Side-chain changes in a minibinder against a two-component system response regulator

The target was a two-component system response regulator from Pseudomonadota.

Target sequence: MADVVLVDDNSNDADLALRVVRKTSSSSTTVLLEDGERAIEYFKQLMEDHPKDSAALNLPKLVLLDLKLPKLDGLEVLKFLRSHDVFKTMPIVVLSSSREIRDVKRSYELGVNSFAVKPVQFDQYLTRISALVSYWLTINELPRGA

Starting binder sequence: NEEWEEFKEVLDKLLDLFDEYLDANASGSDSEEREEYLEEIREFMRENPEIFREFEEERERERRERRERR

All structures and outcomes here were computed predictions, and no affinity was measured.

(1) Leu22Gln + Glu56Asn scored far below the starting design, which remained the incumbent. In the binder, Leu22 on helix 1 had rested against target Val20 and Lys23, and Glu56 on helix 3 against target Val120 and Gln121. No reliable complex was predicted. Making the leucine polar or shortening the glutamate could each have spoiled this packing.

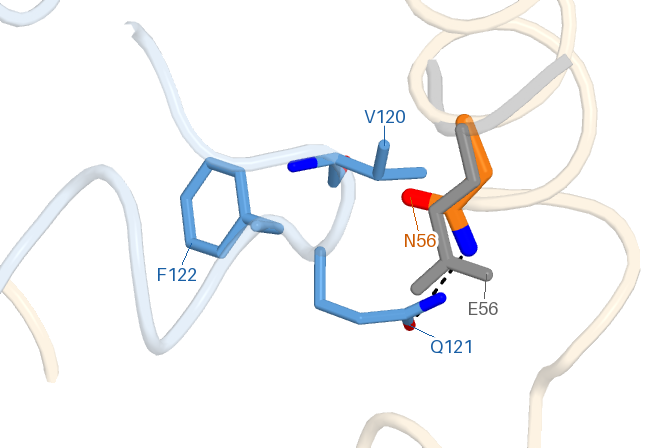
Glu56Asn beside target Val120, Gln121 and Phe122, with the old side chain gray, the new one orange and target residues blue. Each close-up shows one of several predicted models, with close polar atoms joined by dashes; some don't hold up in repeat predictions, and the text doesn't count them.

(2) Arg59Lys + Arg63Phe, both on helix 3, scored below the incumbent. Lys59 kept the salt bridge to target Asp13 but lost the hydrogen bond to the backbone of target Pro119. Phe63 only grazed the surface, whereas Arg63 had bonded to the backbone of target Lys118. Preserving the charge at position 59 was not enough in this pairing.

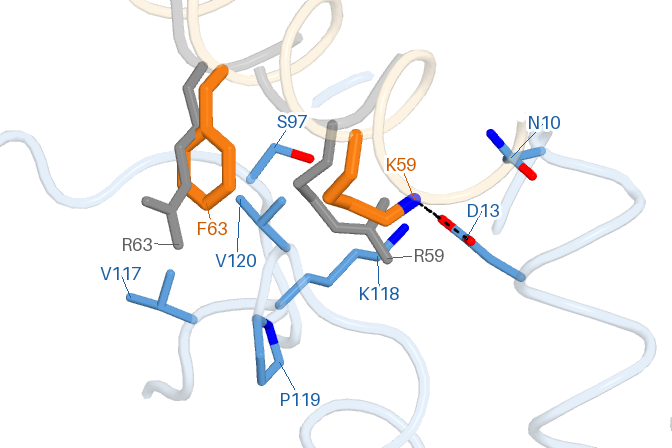
Arg59Lys + Arg63Phe near target Asp13, Ser97, Lys118 and Pro119.

(3) Phe55Lys + Glu56Leu fell far below the incumbent. Phe55 on helix 3 had packed against target Phe122 and Tyr125, and the altered binder could not be placed with confidence. Putting a charge against two aromatic rings was a plausible cause, although the second change may have contributed.

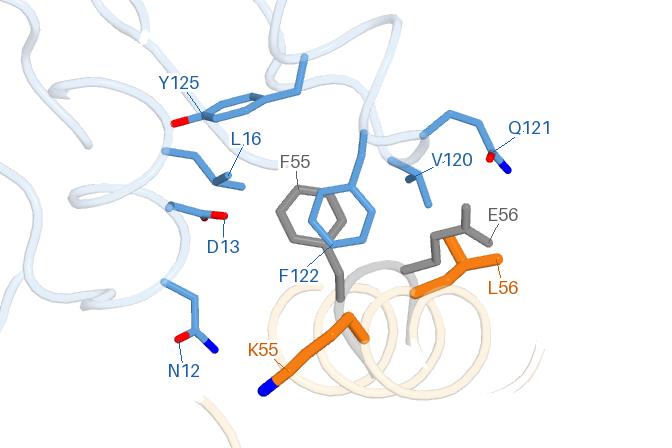
Phe55Lys + Glu56Leu with target Val120, Gln121, Phe122 and Tyr125.

(4) With Glu56Asp + Arg67Ile, the design scored far below the incumbent and had no dependable binding mode. Aspartate kept the charge but offered less reach toward target Val120 and Gln121. Isoleucine replaced a helix 3 arginine that had contacted target Glu100 and Arg102. The two effects could not be separated.

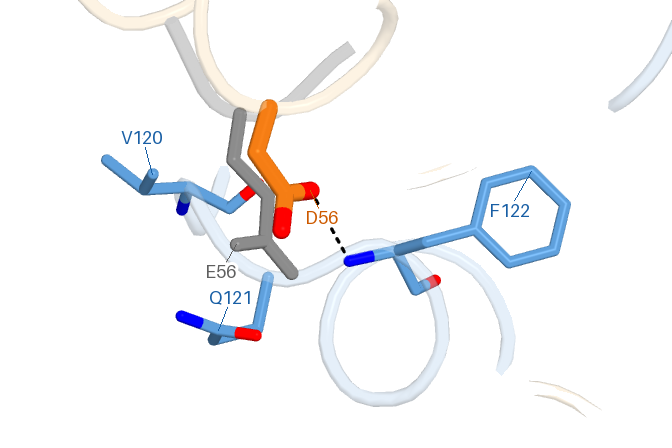
Glu56Asp beside target Val120, Gln121 and Phe122.

(5) Glu2Pro + Glu3Phe scored above the incumbent and replaced it. Neither position, at the start of helix 1, touched the target consistently before or after. Binder Phe18 gained contact with target Thr127, while binder Leu22 lost target Val20. Proline often suits the first turn of a helix, but the contacts did not explain the gain.

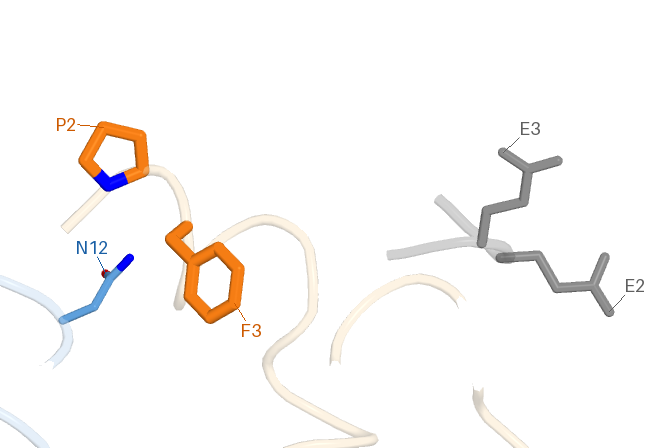
Glu2Pro + Glu3Phe with target Asn12, the old binder overlaid on the new pose.

(6) Arg69Lys + Arg70Lys scored about level with the incumbent and was not retained. At the binder's C-terminus, position 69 exchanged a salt bridge with target Asp103 for one with Asp73, and position 70 no longer lay near the like charge of target Arg102. Either basic residue seemed acceptable here.

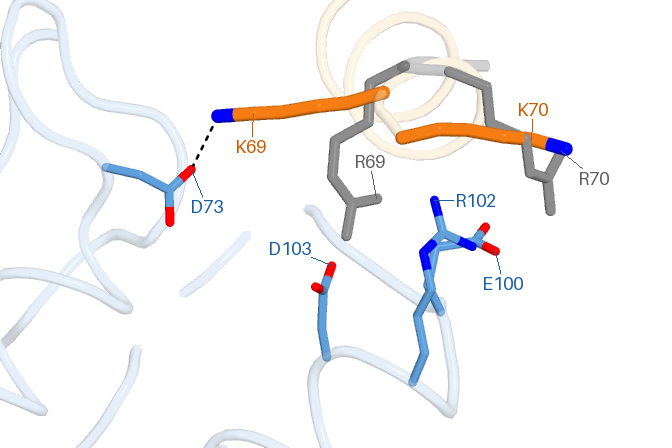
Arg69Lys + Arg70Lys near target Asp73, Arg102 and Asp103.

(7) Arg63Ala + Glu65Tyr came in above the incumbent and was carried forward. On helix 3, Ala63 gave up hydrogen bonds to the backbone of target Ser97 and Lys118, but also removed a positive charge near target Arg99. Tyr65 lay against target Lys68, which the glutamate had only brushed. Reduced repulsion, added packing or both may have helped.

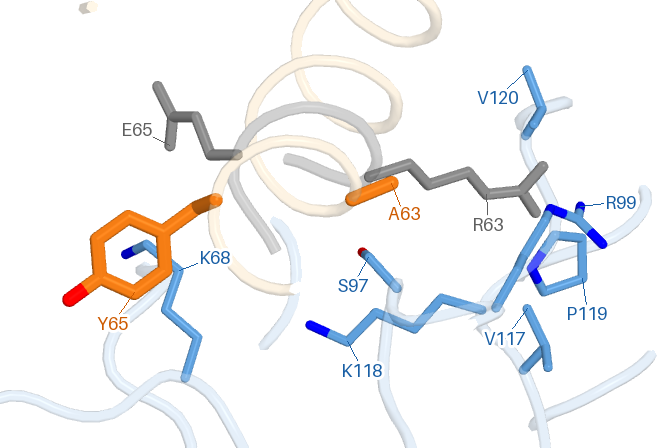
Arg63Ala + Glu65Tyr with target Lys68, Ser97, Arg99 and Lys118.

(8) Phe55Lys + Arg59Gln scored far below the incumbent, with no trustworthy pose. The changes removed a ring seated against target Val120, Gln121, Phe122 and Tyr125, along with the charge that had paired with target Asp13. As in design 3, lysine probably suited this largely nonpolar patch poorly, though it was not tested alone.

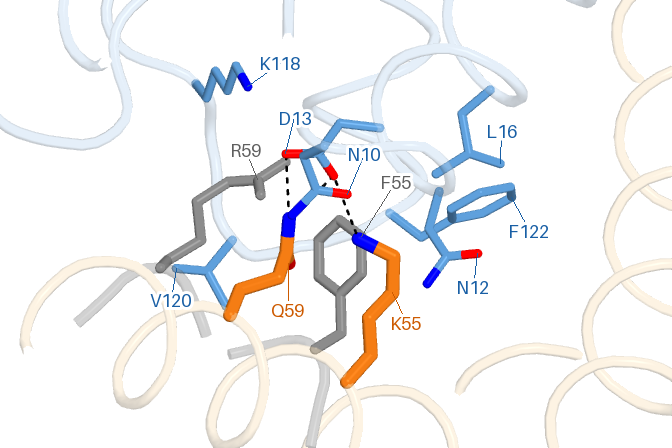
Phe55Lys + Arg59Gln near target Asp13, Val120 and Phe122.

(9) Asp12Tyr + Glu62Gln placed the design below the incumbent. Position 12 on helix 1 made no lasting target contact in either form. On helix 3, Gln62 stayed against target Lys68 but lacked the glutamate's hydrogen bonds to target Asn10 and Ser97. That loss may have mattered here, although helix 1 packing also rearranged.

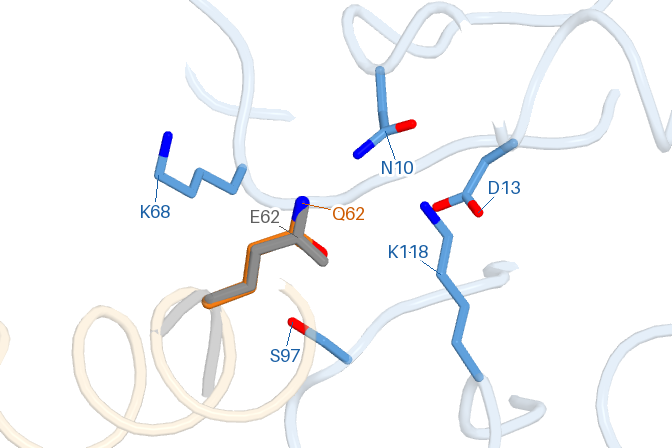
Glu62Gln with target Asn10, Asp13, Lys68 and Ser97.

(10) Phe18Met + Arg59Glu scored far below the incumbent. On helix 1, Met18 kept contact with target Leu126 but traded target Val20 and Thr127 for Leu16 and Phe122. Glu59 hydrogen-bonded to target Asn10, yet put a negative charge beside target Asp13 in place of a salt bridge. Repulsion was a likely contributor.

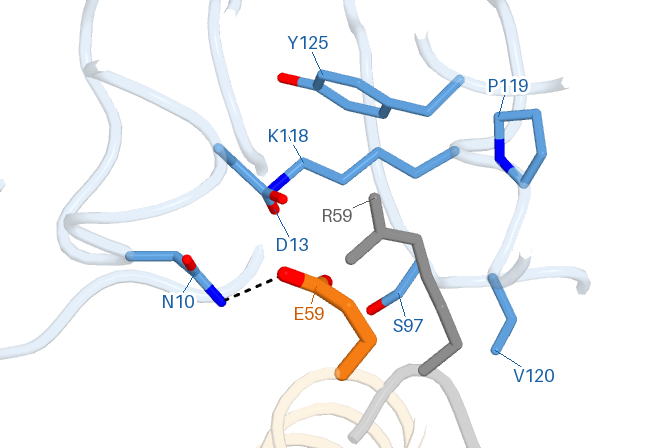
Arg59Glu beside target Asn10, Asp13 and Lys118.

(11) Leu11Val + Asp23Glu, both on helix 1, roughly matched the incumbent, which stayed. Val11 still reached target Leu16 and Phe122, whereas Glu23 lost the salt bridge to target Lys23. That bridge appeared dispensable, unless new packing, such as binder Phe7 on target Phe122, compensated.

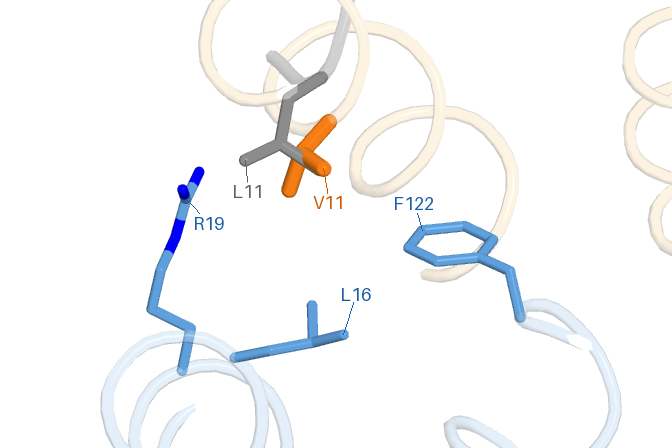
Leu11Val with target Leu16, Arg19 and Phe122.

(12) Leu22Met + Met45Pro dropped the design far below the incumbent, and no credible complex emerged. Leu22 had touched target Lys23, and Met45 on helix 2 had covered target Phe122 and Asp123. Proline lacks the backbone hydrogen-bond donor that a helix uses, so it may have distorted the fold as well as removing packing.

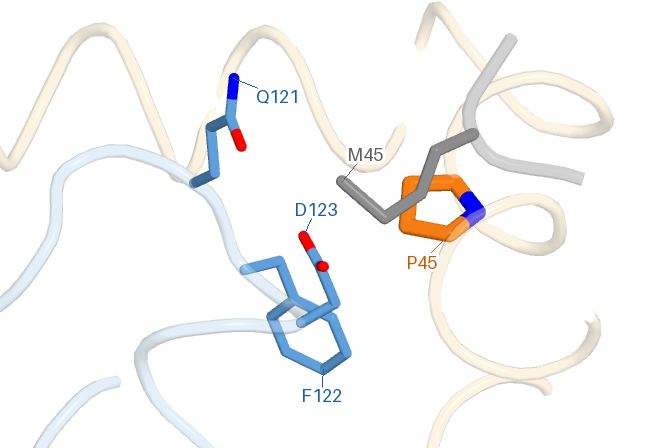
Met45Pro near target Gln121, Phe122 and Asp123.

(13) Leu14Val + Phe55Leu scored far below the incumbent. Val14 on helix 1 and Leu55 both still touched target Phe122, but position 55 lost target Val120, Gln121 and Tyr125 while picking up Asn12. Both replacements were smaller hydrophobic residues, suggesting that this patch needed size and shape as well as nonpolar character.

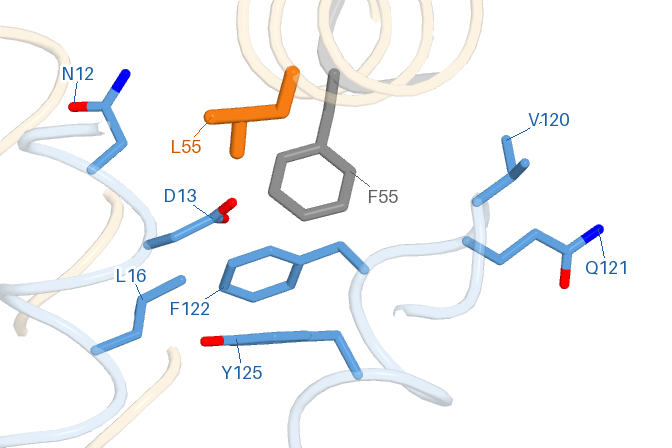
Phe55Leu with target Asn12, Val120, Phe122 and Tyr125.

(14) Arg59Met + Arg66Gly finished about even with the incumbent and was not kept. Met59 lost the bridge to target Asp13 but lay along target Lys118, Val120 and Tyr125. Gly66 on helix 3 gave up bridges to target Asp73 and Asp103. The pose shifted, and new contacts, including binder Asp16 with target Lys23, may have offset these losses.

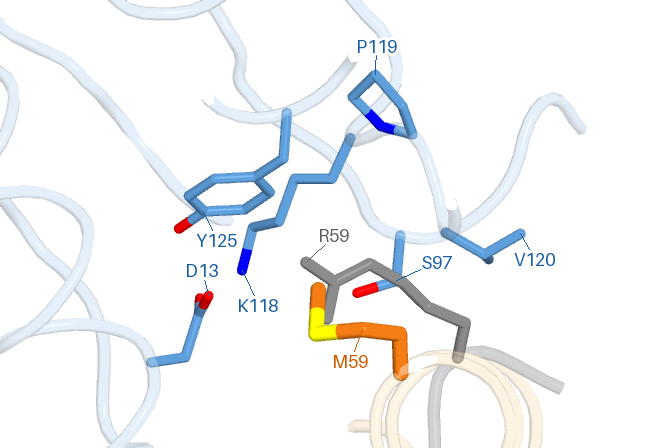
Arg59Met near target Asp13, Lys118, Val120 and Tyr125.

(15) Asp12Tyr + Phe55Tyr + Glu56Arg + Glu62Gln scored above the incumbent and succeeded it. Tyr55 kept a ring on target Phe122, Arg56 maintained packing on target Val120, Gln62 made a backbone hydrogen bond with target Lys68, and Tyr12 skimmed target Asp15. Helix 1 gained hydrogen bonds from Trp4 and Lys8 to target Asn12 and Ser11, respectively. Since Asp12Tyr + Glu62Gln had scored below the same incumbent in design 9, the changes at 55 and 56 apparently made the difference, singly or together.

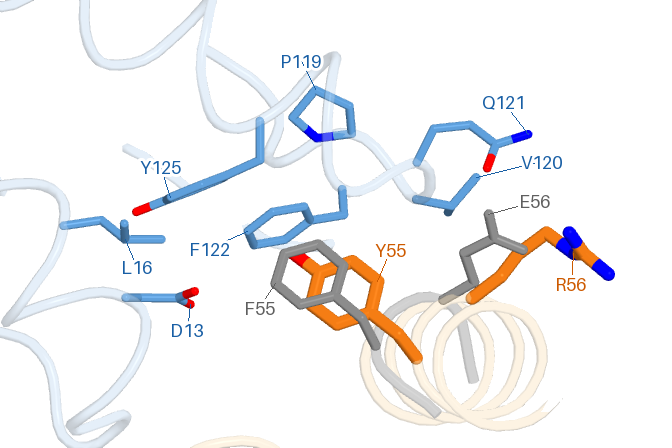
Phe55Tyr + Glu56Arg with target Val120, Phe122 and Tyr125.

(16) Arg59Met + Tyr65Gly fell far below the incumbent. Met59 kept its packing on target Lys118 and Val120 but could not form the salt bridge to Asp13, and binder Trp4 and Lys8 lost their hydrogen bonds to the target. Position 65 hardly met target Lys68 in either form, so any cost of glycine more likely came from loosening helix 3.

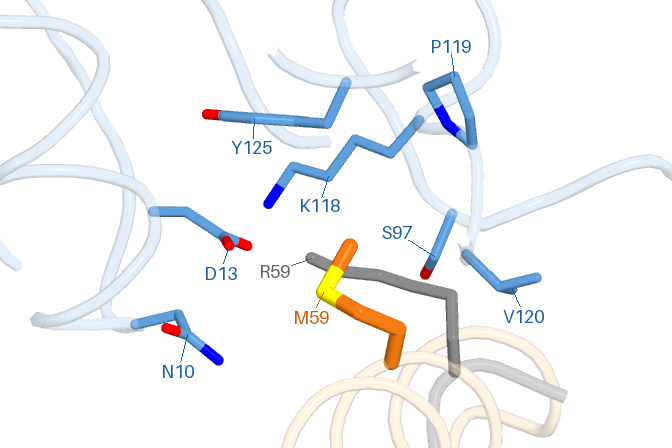
Arg59Met beside target Asp13, Lys118 and Val120.

(17) Leu15Ile + Glu58His scored far below the incumbent. Ile15 on helix 1 still lay against target Arg19, and position 58 on helix 3 had no persistent contact before or after, so the local contacts did not explain the drop. Binder Trp4 and Lys8 again lost their hydrogen bonds, perhaps because the β-branched isoleucine disturbed helix 1.

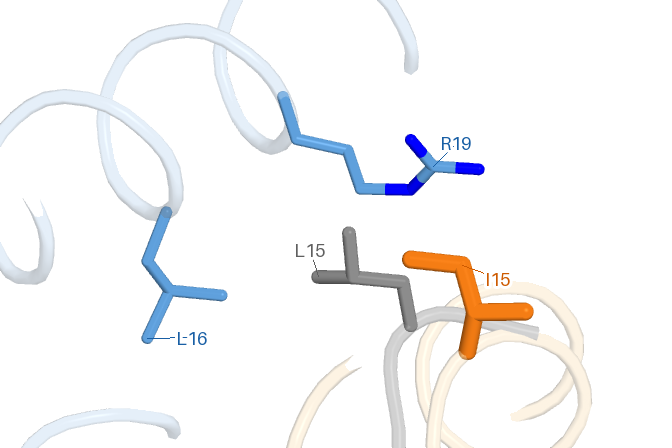
Leu15Ile with target Leu16 and Arg19.

Design 15 was the best overall, scoring far above the start with a confidently predicted interface. It carried Glu2Pro + Glu3Phe + Asp12Tyr + Phe55Tyr + Glu56Arg + Glu62Gln + Arg63Ala + Glu65Tyr.

Final binder sequence: NPFWEEFKEVLYKLLDLFDEYLDANASGSDSEEREEYLEEIREFMRENPEIFREYREERERQARYRRERR

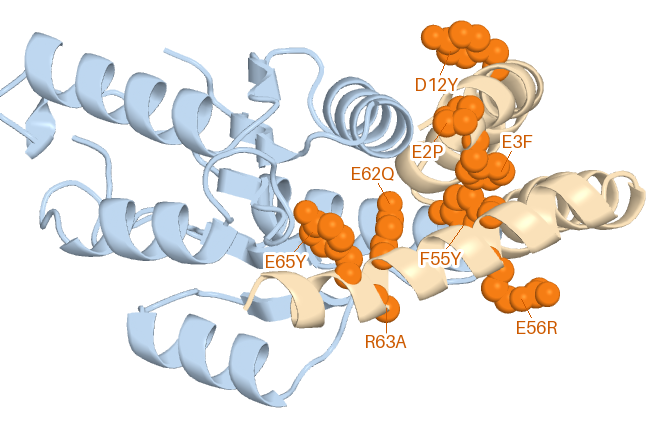
The final complex, with the target pale blue, the binder pale orange and side chains that differ from the start as orange spheres.

The predictions favored a hydrophobic cluster around target Phe122, supplied by binder Phe7, Leu11, Leu14, Met45, Phe52 and an aromatic ring at position 55. Binder Phe18 and Leu22 extended this face across target Leu16, Val20 and Leu126. Complementary charges surrounded it: binder Lys8, Arg42 and Arg59 paired with target Asp15, Asp123 and Asp13, and binder Asp19 and Asp23 with target Arg19 and Lys23. The favored designs also had a long side chain of either charge at 56, against target Val120, and alanine at 63 together with tyrosine at 65.

Because changes were always combined, what to avoid remained an inference. The predictions disfavored designs with lysine or leucine at binder position 55, shorter side chains at 56, proline at 45, or glutamine at 22. At 59, methionine was tolerated only in a shifted pose and an acid faced a like charge, leaving arginine the best-supported partner for target Asp13.